Substitutions in a minibinder against a HEPN domain-containing protein

The target is a HEPN domain-containing protein from Poribacteria bacterium.

Target sequence: MPNKKEKYSMQTTEVFAETARWMRYAEEDLITAETLLAQAHIPPRQACWHAQQATEKALKAVLIFLQIDFPRTHDLNVLRNLVPNSWHFKTTHPNLAKLTDWVTDTRYPGTVPEPTKADAIMAVKHARTVWTDASLELAQDGFHDESIA

Starting binder sequence: SEEVLAATAEFFEDMERKAREAEKKYPKGSPGDLESRKVLRRMAKMLKRRLDILLAQDPDSEDIKKLKARVMKYIN

A model of the two together, with the target as the first chain:
Amino acid sequence: MPNKKEKYSMQTTEVFAETARWMRYAEEDLITAETLLAQAHIPPRQACWHAQQATEKALKAVLIFLQIDFPRTHDLNVLRNLVPNSWHFKTTHPNLAKLTDWVTDTRYPGTVPEPTKADAIMAVKHARTVWTDASLELAQDGFHDESIA
Amino acid sequence: SEEVLAATAEFFEDMERKAREAEKKYPKGSPGDLESRKVLRRMAKMLKRRLDILLAQDPDSEDIKKLKARVMKYIN
């Protein structure tokens, strides 16, 4: 059986791999959102949806890295609030409620207005900056992704 | 289109500002420095992708071409 030091090293590797997987999936949603945003005839709602998904996955990646349990939720402020206050992106991203709105079911007419192109621009920018800040702070806390060349 | 291009330019300038901040924050060669360089390169690739889509829709745009040229400096 591996000794205590080797066992910790193996567990850290698995945590890093899972963290990297969630950050990668988050970026896939970002790429999708950014691609949709650039297309002239695609409804802005699609970019907004993927921007929320990207942010959710990036927050979950941080929580997985920190080994903090989190509920199944699309409410980004719930996930954000679980991240320790020492993480600087909590200060720079104090409220994610607007991003959350893009996945709460708005298929009923009149509950939430359709997002505009301006809404999508802001959503995509917001999601990308959260992902970027999360990536940098993960690295500051010792995360490294061996799977990315 | 014009609205998305303006937002892309603004985001690129934010990217450059974050690069300068990361350079001050992280010692050269540290894990933070190495990761920030990877993040900046990935952001530059994302901006290139967006600009290529915009350029396909407006092939004669000098504004798009100029921004793309600036972005490409971060891609190796």

All structures and changes in binding described here are computed predictions, not measurements.

The first step is Leu54Tyr, in the binder's second helix, where leucine rests against target Ala38. In this variant, predicted recognition of the target is poorer than in the starting design. No reliable complex emerges, so the cause is uncertain, but the space beside Ala38 may be too shallow for a ring. Leucine stays.

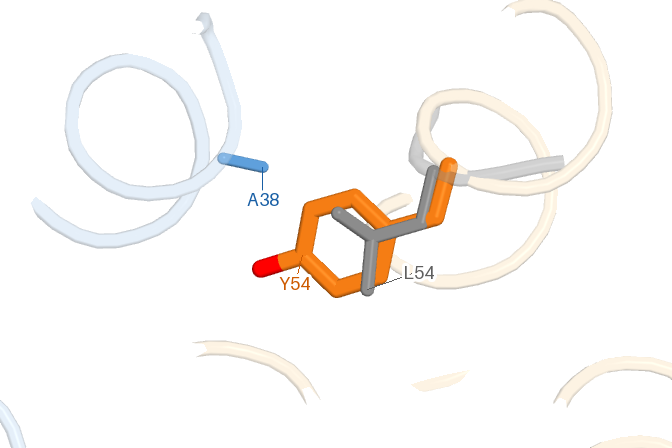
Leu54Tyr overlaid on the earlier pose near target Ala38, with the old side chain gray, the new one orange and the target blue. The close-ups each come from a single predicted structure, whose polar contacts are dashed; the discussion ignores those that don't recur across predictions.

The next substitution is Glu35Arg, in the same helix. The glutamate hydrogen-bonds to target Ser135 and touches Ala139. The predicted outcome for binding is essentially no change, and glutamate is retained. Arginine reaches the backbone of target Ala139 and touches Gly142, but the binder shifts and loses contacts with target Ile31, Glu34 and Leu37. Gains and losses plausibly cancel.

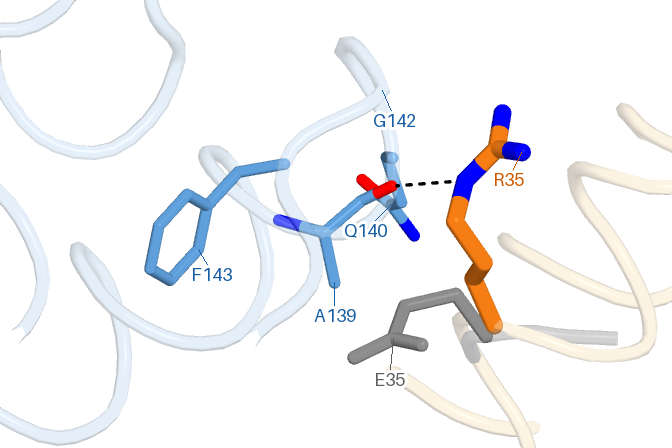
Glu35Arg near target Ala139 and Gly142, with the old binder overlaid on the new pose.

Leu40Phe enlarges a second-helix residue that has no consistent target contact. If it is engineered into this binder, the target is expected to find it much the same partner. The ring reaches target Leu136, while binder Met46 trades target Glu34 for Ile31 and binder Gln57 loses a hydrogen bond. The substitution is set aside.

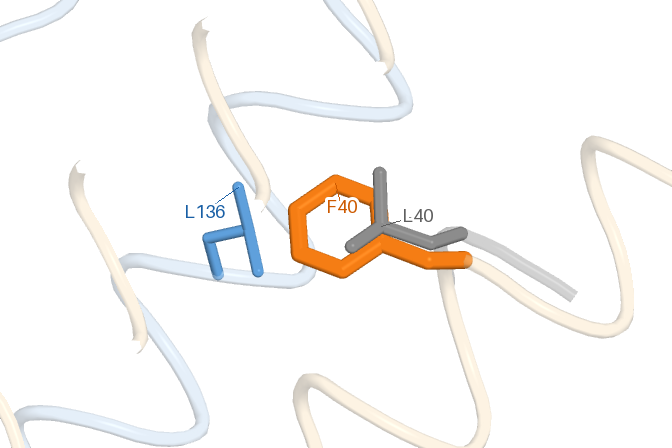
Leu40Phe beside target Leu136.

Met43Phe replaces a second-helix methionine lying against target Thr132. The computed verdict is an impaired binder, and methionine stays. The variant cannot be placed on the target with confidence; a rigid ring may not fit where a flexible chain does.

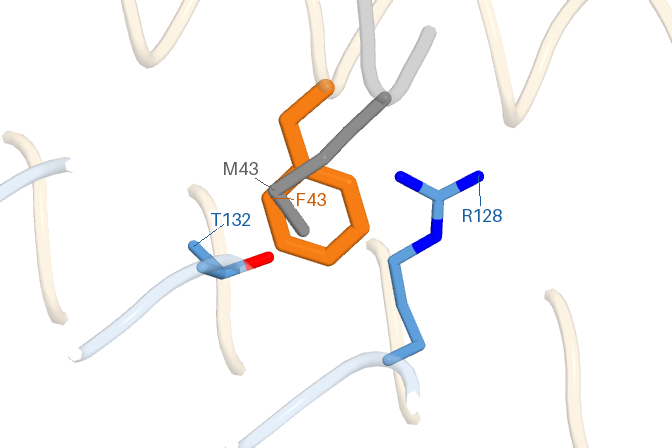
Met43Phe near target Arg128 and Thr132.

Lys25Ser+Met46Gln alters a first-helix lysine that hydrogen-bonds to target Gln140 and a second-helix methionine that touches target Glu34 and Arg128. Predicted recognition is poorer than in the starting design, and neither substitution is kept. There is no dependable structure to inspect. Serine's shorter reach or glutamine's polarity could be responsible, but the pair does not separate them.

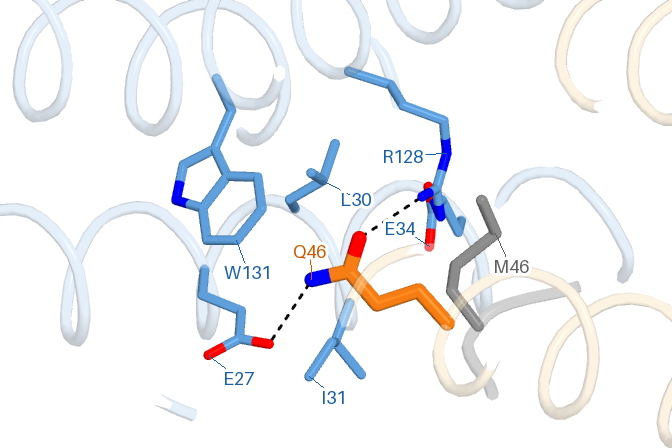
Met46Gln among target Glu27, Ile31, Glu34, Arg128 and Trp131.

Ser36Phe is made in the second helix, where serine only grazes target Leu136. The predicted outcome is an improvement, and this becomes the best design so far. Phenylalanine settles against Leu136, although binder Val4 loses touch with target Leu37. Covering a hydrophobic target side chain with a nonpolar ring probably supplies the gain.

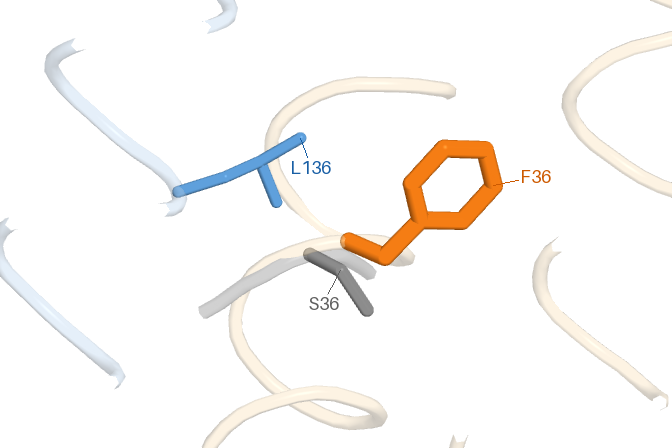
Ser36Phe beside target Leu136.

Arg50Val shortens a second-helix arginine that merely brushes target Glu34, Leu37, Ala38 and Val124. With this substitution, the target is predicted to find the binder a far tighter partner, and Val50 is carried forward with Phe36. Valine fits against target Glu34, and farther away binder Lys18 gains contact with target Thr132 and Leu136. A compact side chain may let the helices seat better, while sparing the cost of drawing a charged group out of water.

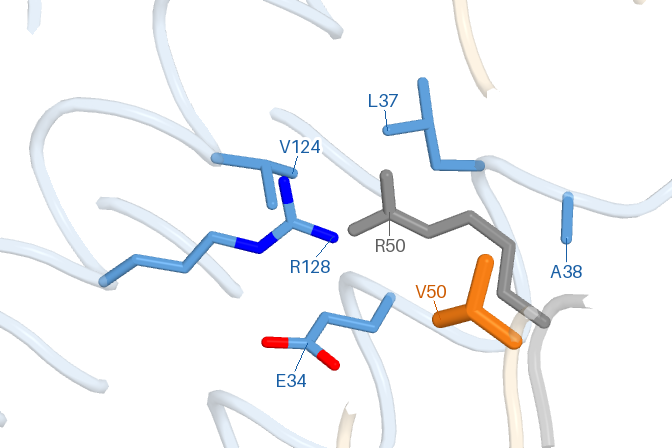
Arg50Val among target Glu34, Leu37, Ala38 and Val124.

Glu35Arg is now tried in this background, where the glutamate touches target Ala139 and His144. The computed verdict is an improved binder, and Arg35 is kept. Arginine again hydrogen-bonds to the backbone of target Ala139 and touches Gly142. Binder Thr8 also gains a hydrogen bond to target Arg128, and binder Phe36 reaches target Gln140. Exposed carbonyls at the end of a helix suit arginine, and this time it reaches that site without the earlier losses elsewhere, which may explain why a once neutral substitution now helps.

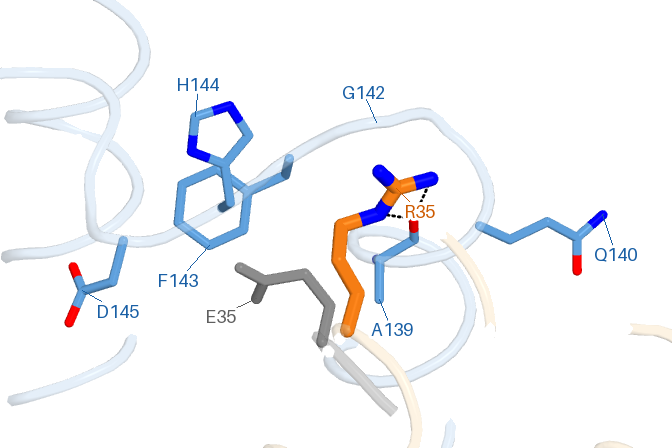
Glu35Arg near target Ala139, Gly142 and His144.

Leu40Phe is also repeated, with the leucine still lacking a regular target contact. Predicted recognition is poorer than in the best design so far, so leucine stays. The ring meets target Leu136 as before, but binder Lys18 parts from target Thr132. With binder Phe36 already on Leu136, a second ring may crowd a site that earlier had room.

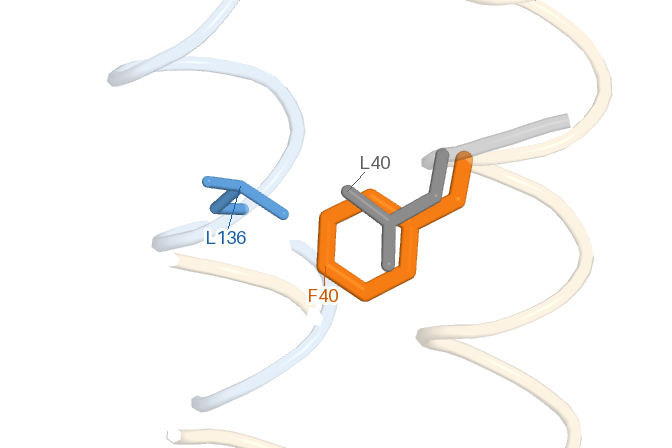
Leu40Phe and target Leu136.

Met43Gly removes the binder side chain that rests on target Thr132. The predicted outcome is a steep decline, and the substitution is dropped. Glycine hardly reaches target Trp131, and binder Lys18, Phe36 and Arg42 all lose contacts. It probably leaves a cavity and loosens the helix. Together with the phenylalanine result, this suggests a site that needs filling by a pliable side chain.

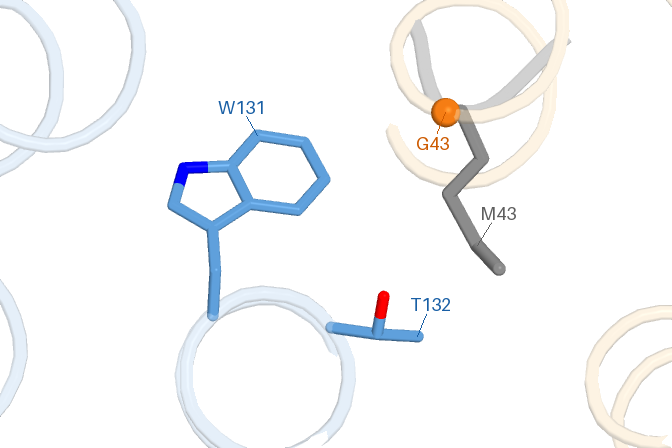
Met43Gly near target Trp131 and Thr132.

Arg49Trp replaces a second-helix arginine that lies against target Ile31. If it is introduced, the target is expected to find the binder a much looser partner. Tryptophan contacts target Leu37 and Ala38 instead, and the binder adopts a different pose. The broad ring seems incompatible with the original seating, and arginine stays.

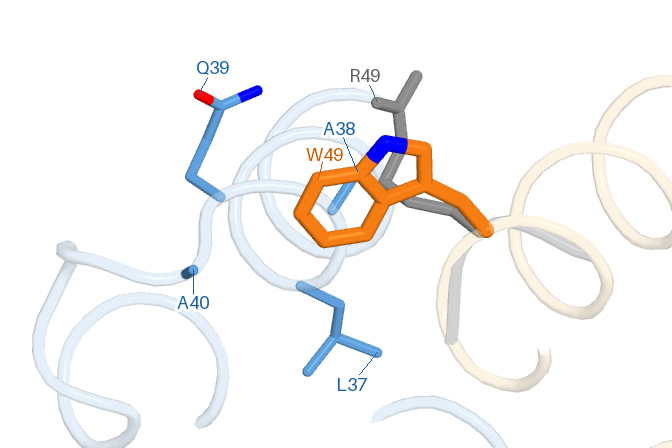
Arg49Trp near target Leu37 and Ala38, with the old binder overlaid on the new pose.

Gly32Val+Leu40Phe changes two second-helix residues, neither in lasting contact with the target. The computed verdict is an impaired binder, and the pair is discarded. Val32 skims target Ala139, Phe40 meets target Leu136, and the binder shifts, breaking the salt bridge from its Glu10 to target Lys125. Leu40Phe is already unfavorable alone in this background, so the decline cannot be assigned to valine.

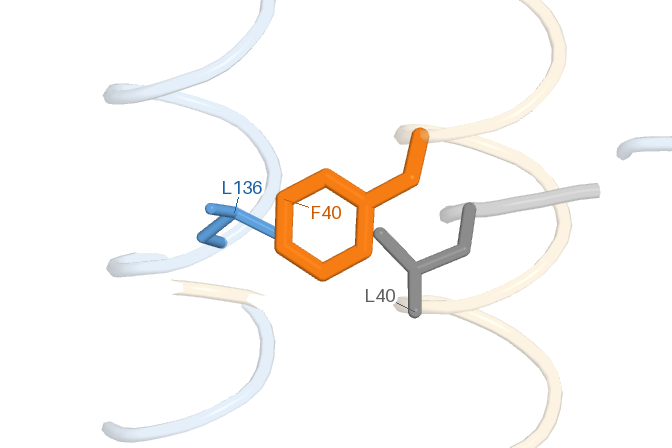
Leu40Phe, from the paired substitution, beside target Leu136.

Phe11Arg changes a first-helix ring that leans on target Arg128. In this variant, predicted recognition is far poorer than in the best design so far, and the substitution is rejected. No trustworthy arrangement is obtained, but repulsion between the new arginine and target Arg128 is a reasonable inference.

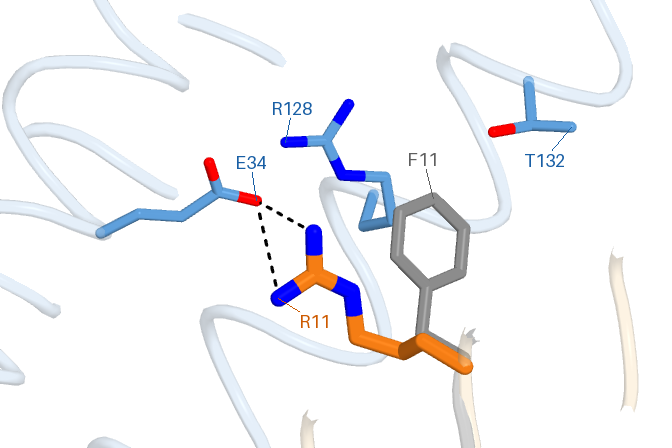
Phe11Arg near target Glu34, Arg128 and Thr132.

Val4Leu is made near the start of the first helix, where valine touches target Leu37. The predicted outcome is a decline, and valine stays. Leucine reaches both Leu37 and Ala38 of the target, and binder Ala7 meets target Lys125, but binder Phe36 loses target Gln140. Extra bulk at one end of the interface may disturb the other, though the contacts give no clear explanation.

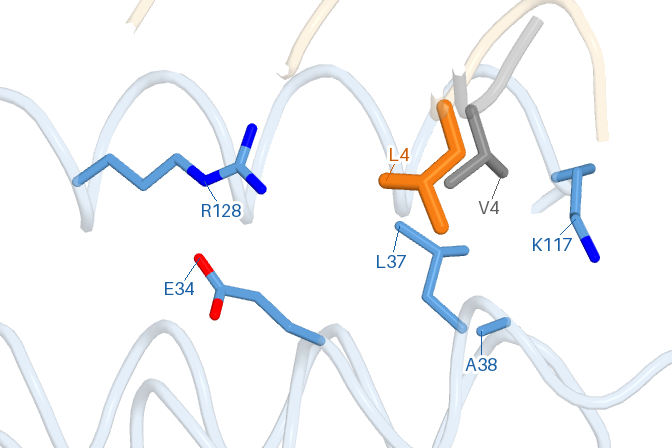
Val4Leu near target Leu37, Ala38 and Lys117.

Arg42Asp reverses the charge of a second-helix residue that forms a salt bridge with target Glu27 and touches Trp131. With aspartate here, the target is predicted to find the binder a looser partner. Asp42 holds no consistent contact, and the binder sits in a different pose. A short acidic side chain cannot replace the bridge and probably repels target Glu27, so arginine is retained.

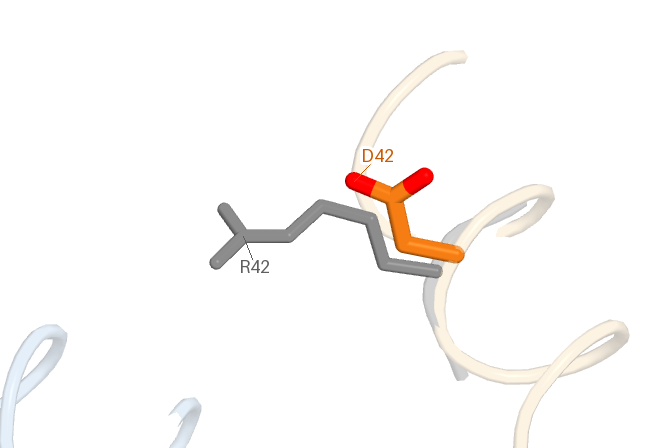
Arg42Asp with the old binder overlaid on the new pose and no target residue close enough to draw.

Leu47Phe enlarges a second-helix leucine with no persistent target contact. The computed verdict is a severely impaired binder, and leucine stays. Phenylalanine makes no regular contact either, so the interface does not explain the loss. The ring may disrupt the binder's own packing.

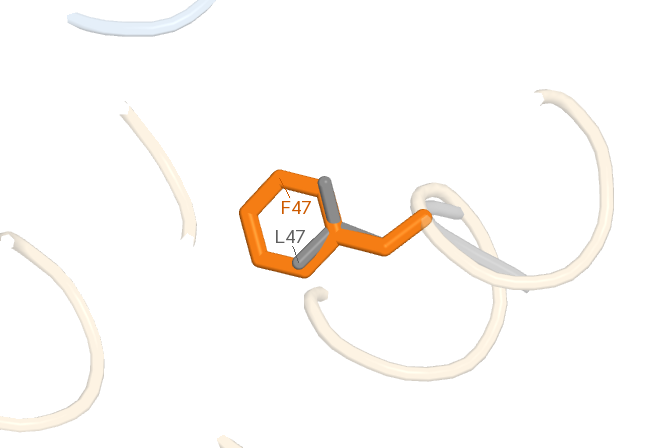
Leu47Phe, with no target residue near enough to show.

Phe11Ser+Gly32Val replaces the binder ring lying on target Arg128 and a glycine with no settled target contact. Predicted recognition is improved over the best design so far, and both substitutions are carried forward. Ser11 hydrogen-bonds to Arg128 while still resting against it, and Val32 only grazes target Gln140. Binder Val4 and Ala7 gain contacts with target Ile121 and Lys125, respectively. Binder Tyr26 takes over from Lys25 in bonding to target Gln140, while binder Thr8 gives up its bond to Arg128. A small, neutral hydrogen-bond acceptor may suit the target arginine, and replacing glycine may steady the second helix. Neither substitution is tested alone, so the credit belongs to the pair.

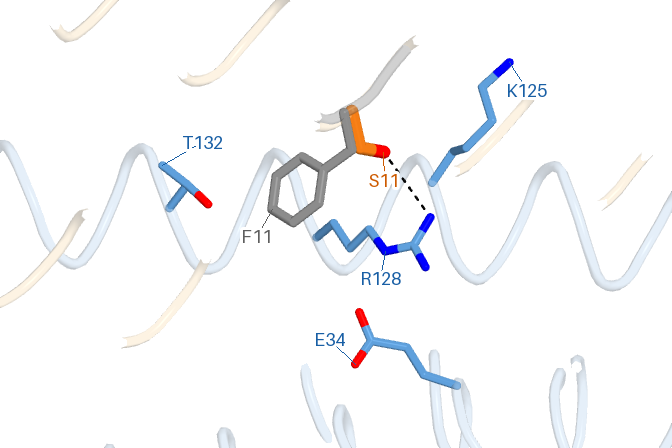
Phe11Ser near target Lys125, Arg128 and Thr132.

Arg35Tyr replaces a binder arginine that now hydrogen-bonds to the backbone of target Ala139 and Phe143 and also touches Gly142 and His144. The predicted outcome is a large decline, and arginine stays. Tyrosine lies along target Ala139, Phe143, His144 and Asp145 without those hydrogen bonds, and binder Phe36 loses target Ala139 and Gln140. Surface contact alone seems a poor substitute for bonding to this stretch of backbone.

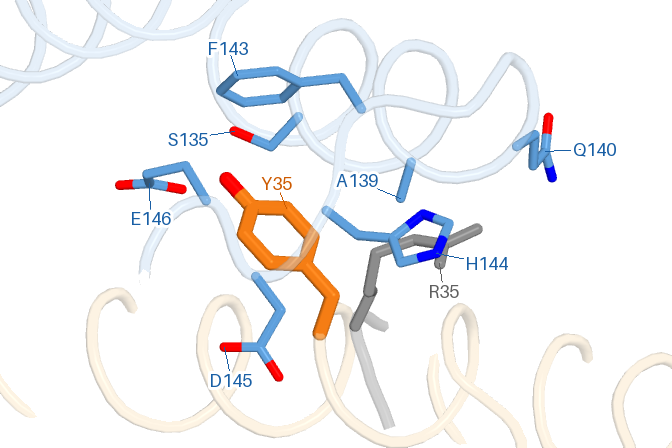
Arg35Tyr near target Ala139, Phe143, His144 and Asp145.

Lys18Arg alters a first-helix lysine that forms a salt bridge with target Asp133 and touches Leu136. If it is engineered in, the target is expected to find the binder a looser partner, so lysine is kept. Arginine preserves both interactions and adds target Thr132, but binder Val4 and Ala7 lose target Ile121 and Lys125. The larger charged group may nudge the first helix out of place.

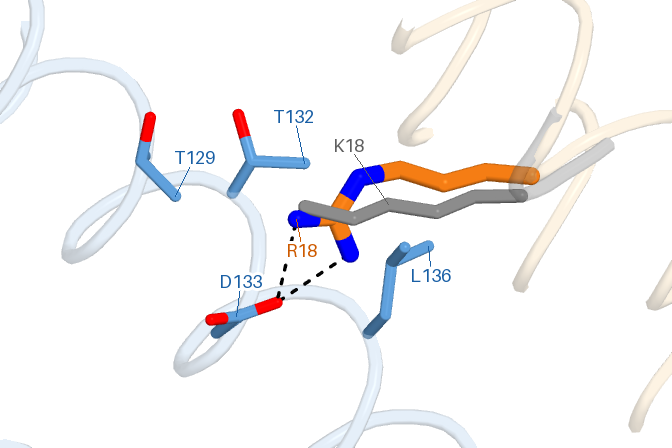
Lys18Arg near target Thr132, Asp133 and Leu136.

The best design overall carries Phe11Ser+Gly32Val+Glu35Arg+Ser36Phe+Arg50Val. It is predicted to bind far better than the starting design, and its interface is modelled with confidence.

Final binder sequence: SEEVLAATAESFEDMERKAREAEKKYPKGSPVDLRFRKVLRRMAKMLKRVLDILLAQDPDSEDIKKLKARVMKYIN

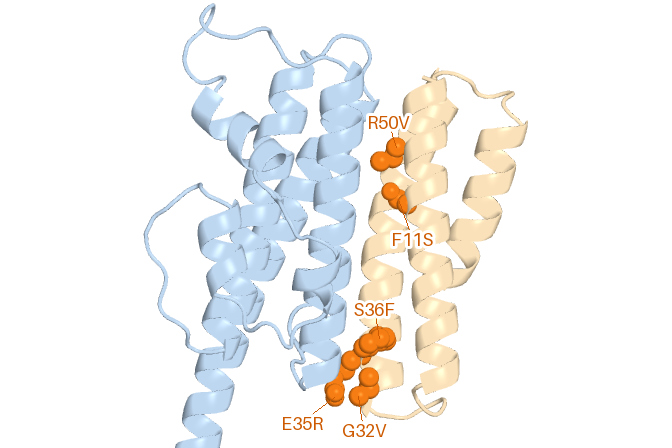
The final complex, with the target pale blue, the binder pale orange and side chains that differ from the start as orange spheres.

The predictions favor a binder whose second helix lays closely fitted nonpolar side chains along the target's helices: Phe36 and Val39 on target Leu136, flexible Met43 and Met46 around target Trp131, and compact Val50 against target Glu34. Arginines complete this face, with Arg35 bonding to the backbone of target Ala139 and Phe143, Arg42 pairing with target Glu27, and Arg49 lying on target Ile31. On the first helix, they favor Val4 against target Leu37 and Ile121, and salt bridges from Glu10 and Lys18 to target Lys125 and Asp133. Small, polar Ser11 suits target Arg128, at least when accompanied by binder Val32.

The predictions disfavor like charges opposite target Arg128 or Glu27, glycine or phenylalanine at binder position 43, and tyrosine at 35. They also disfavor the bulkier side chains tried at binder positions 4, 18, 47, 49 and 54, and a ring at 40 in designs that already carry Phe36.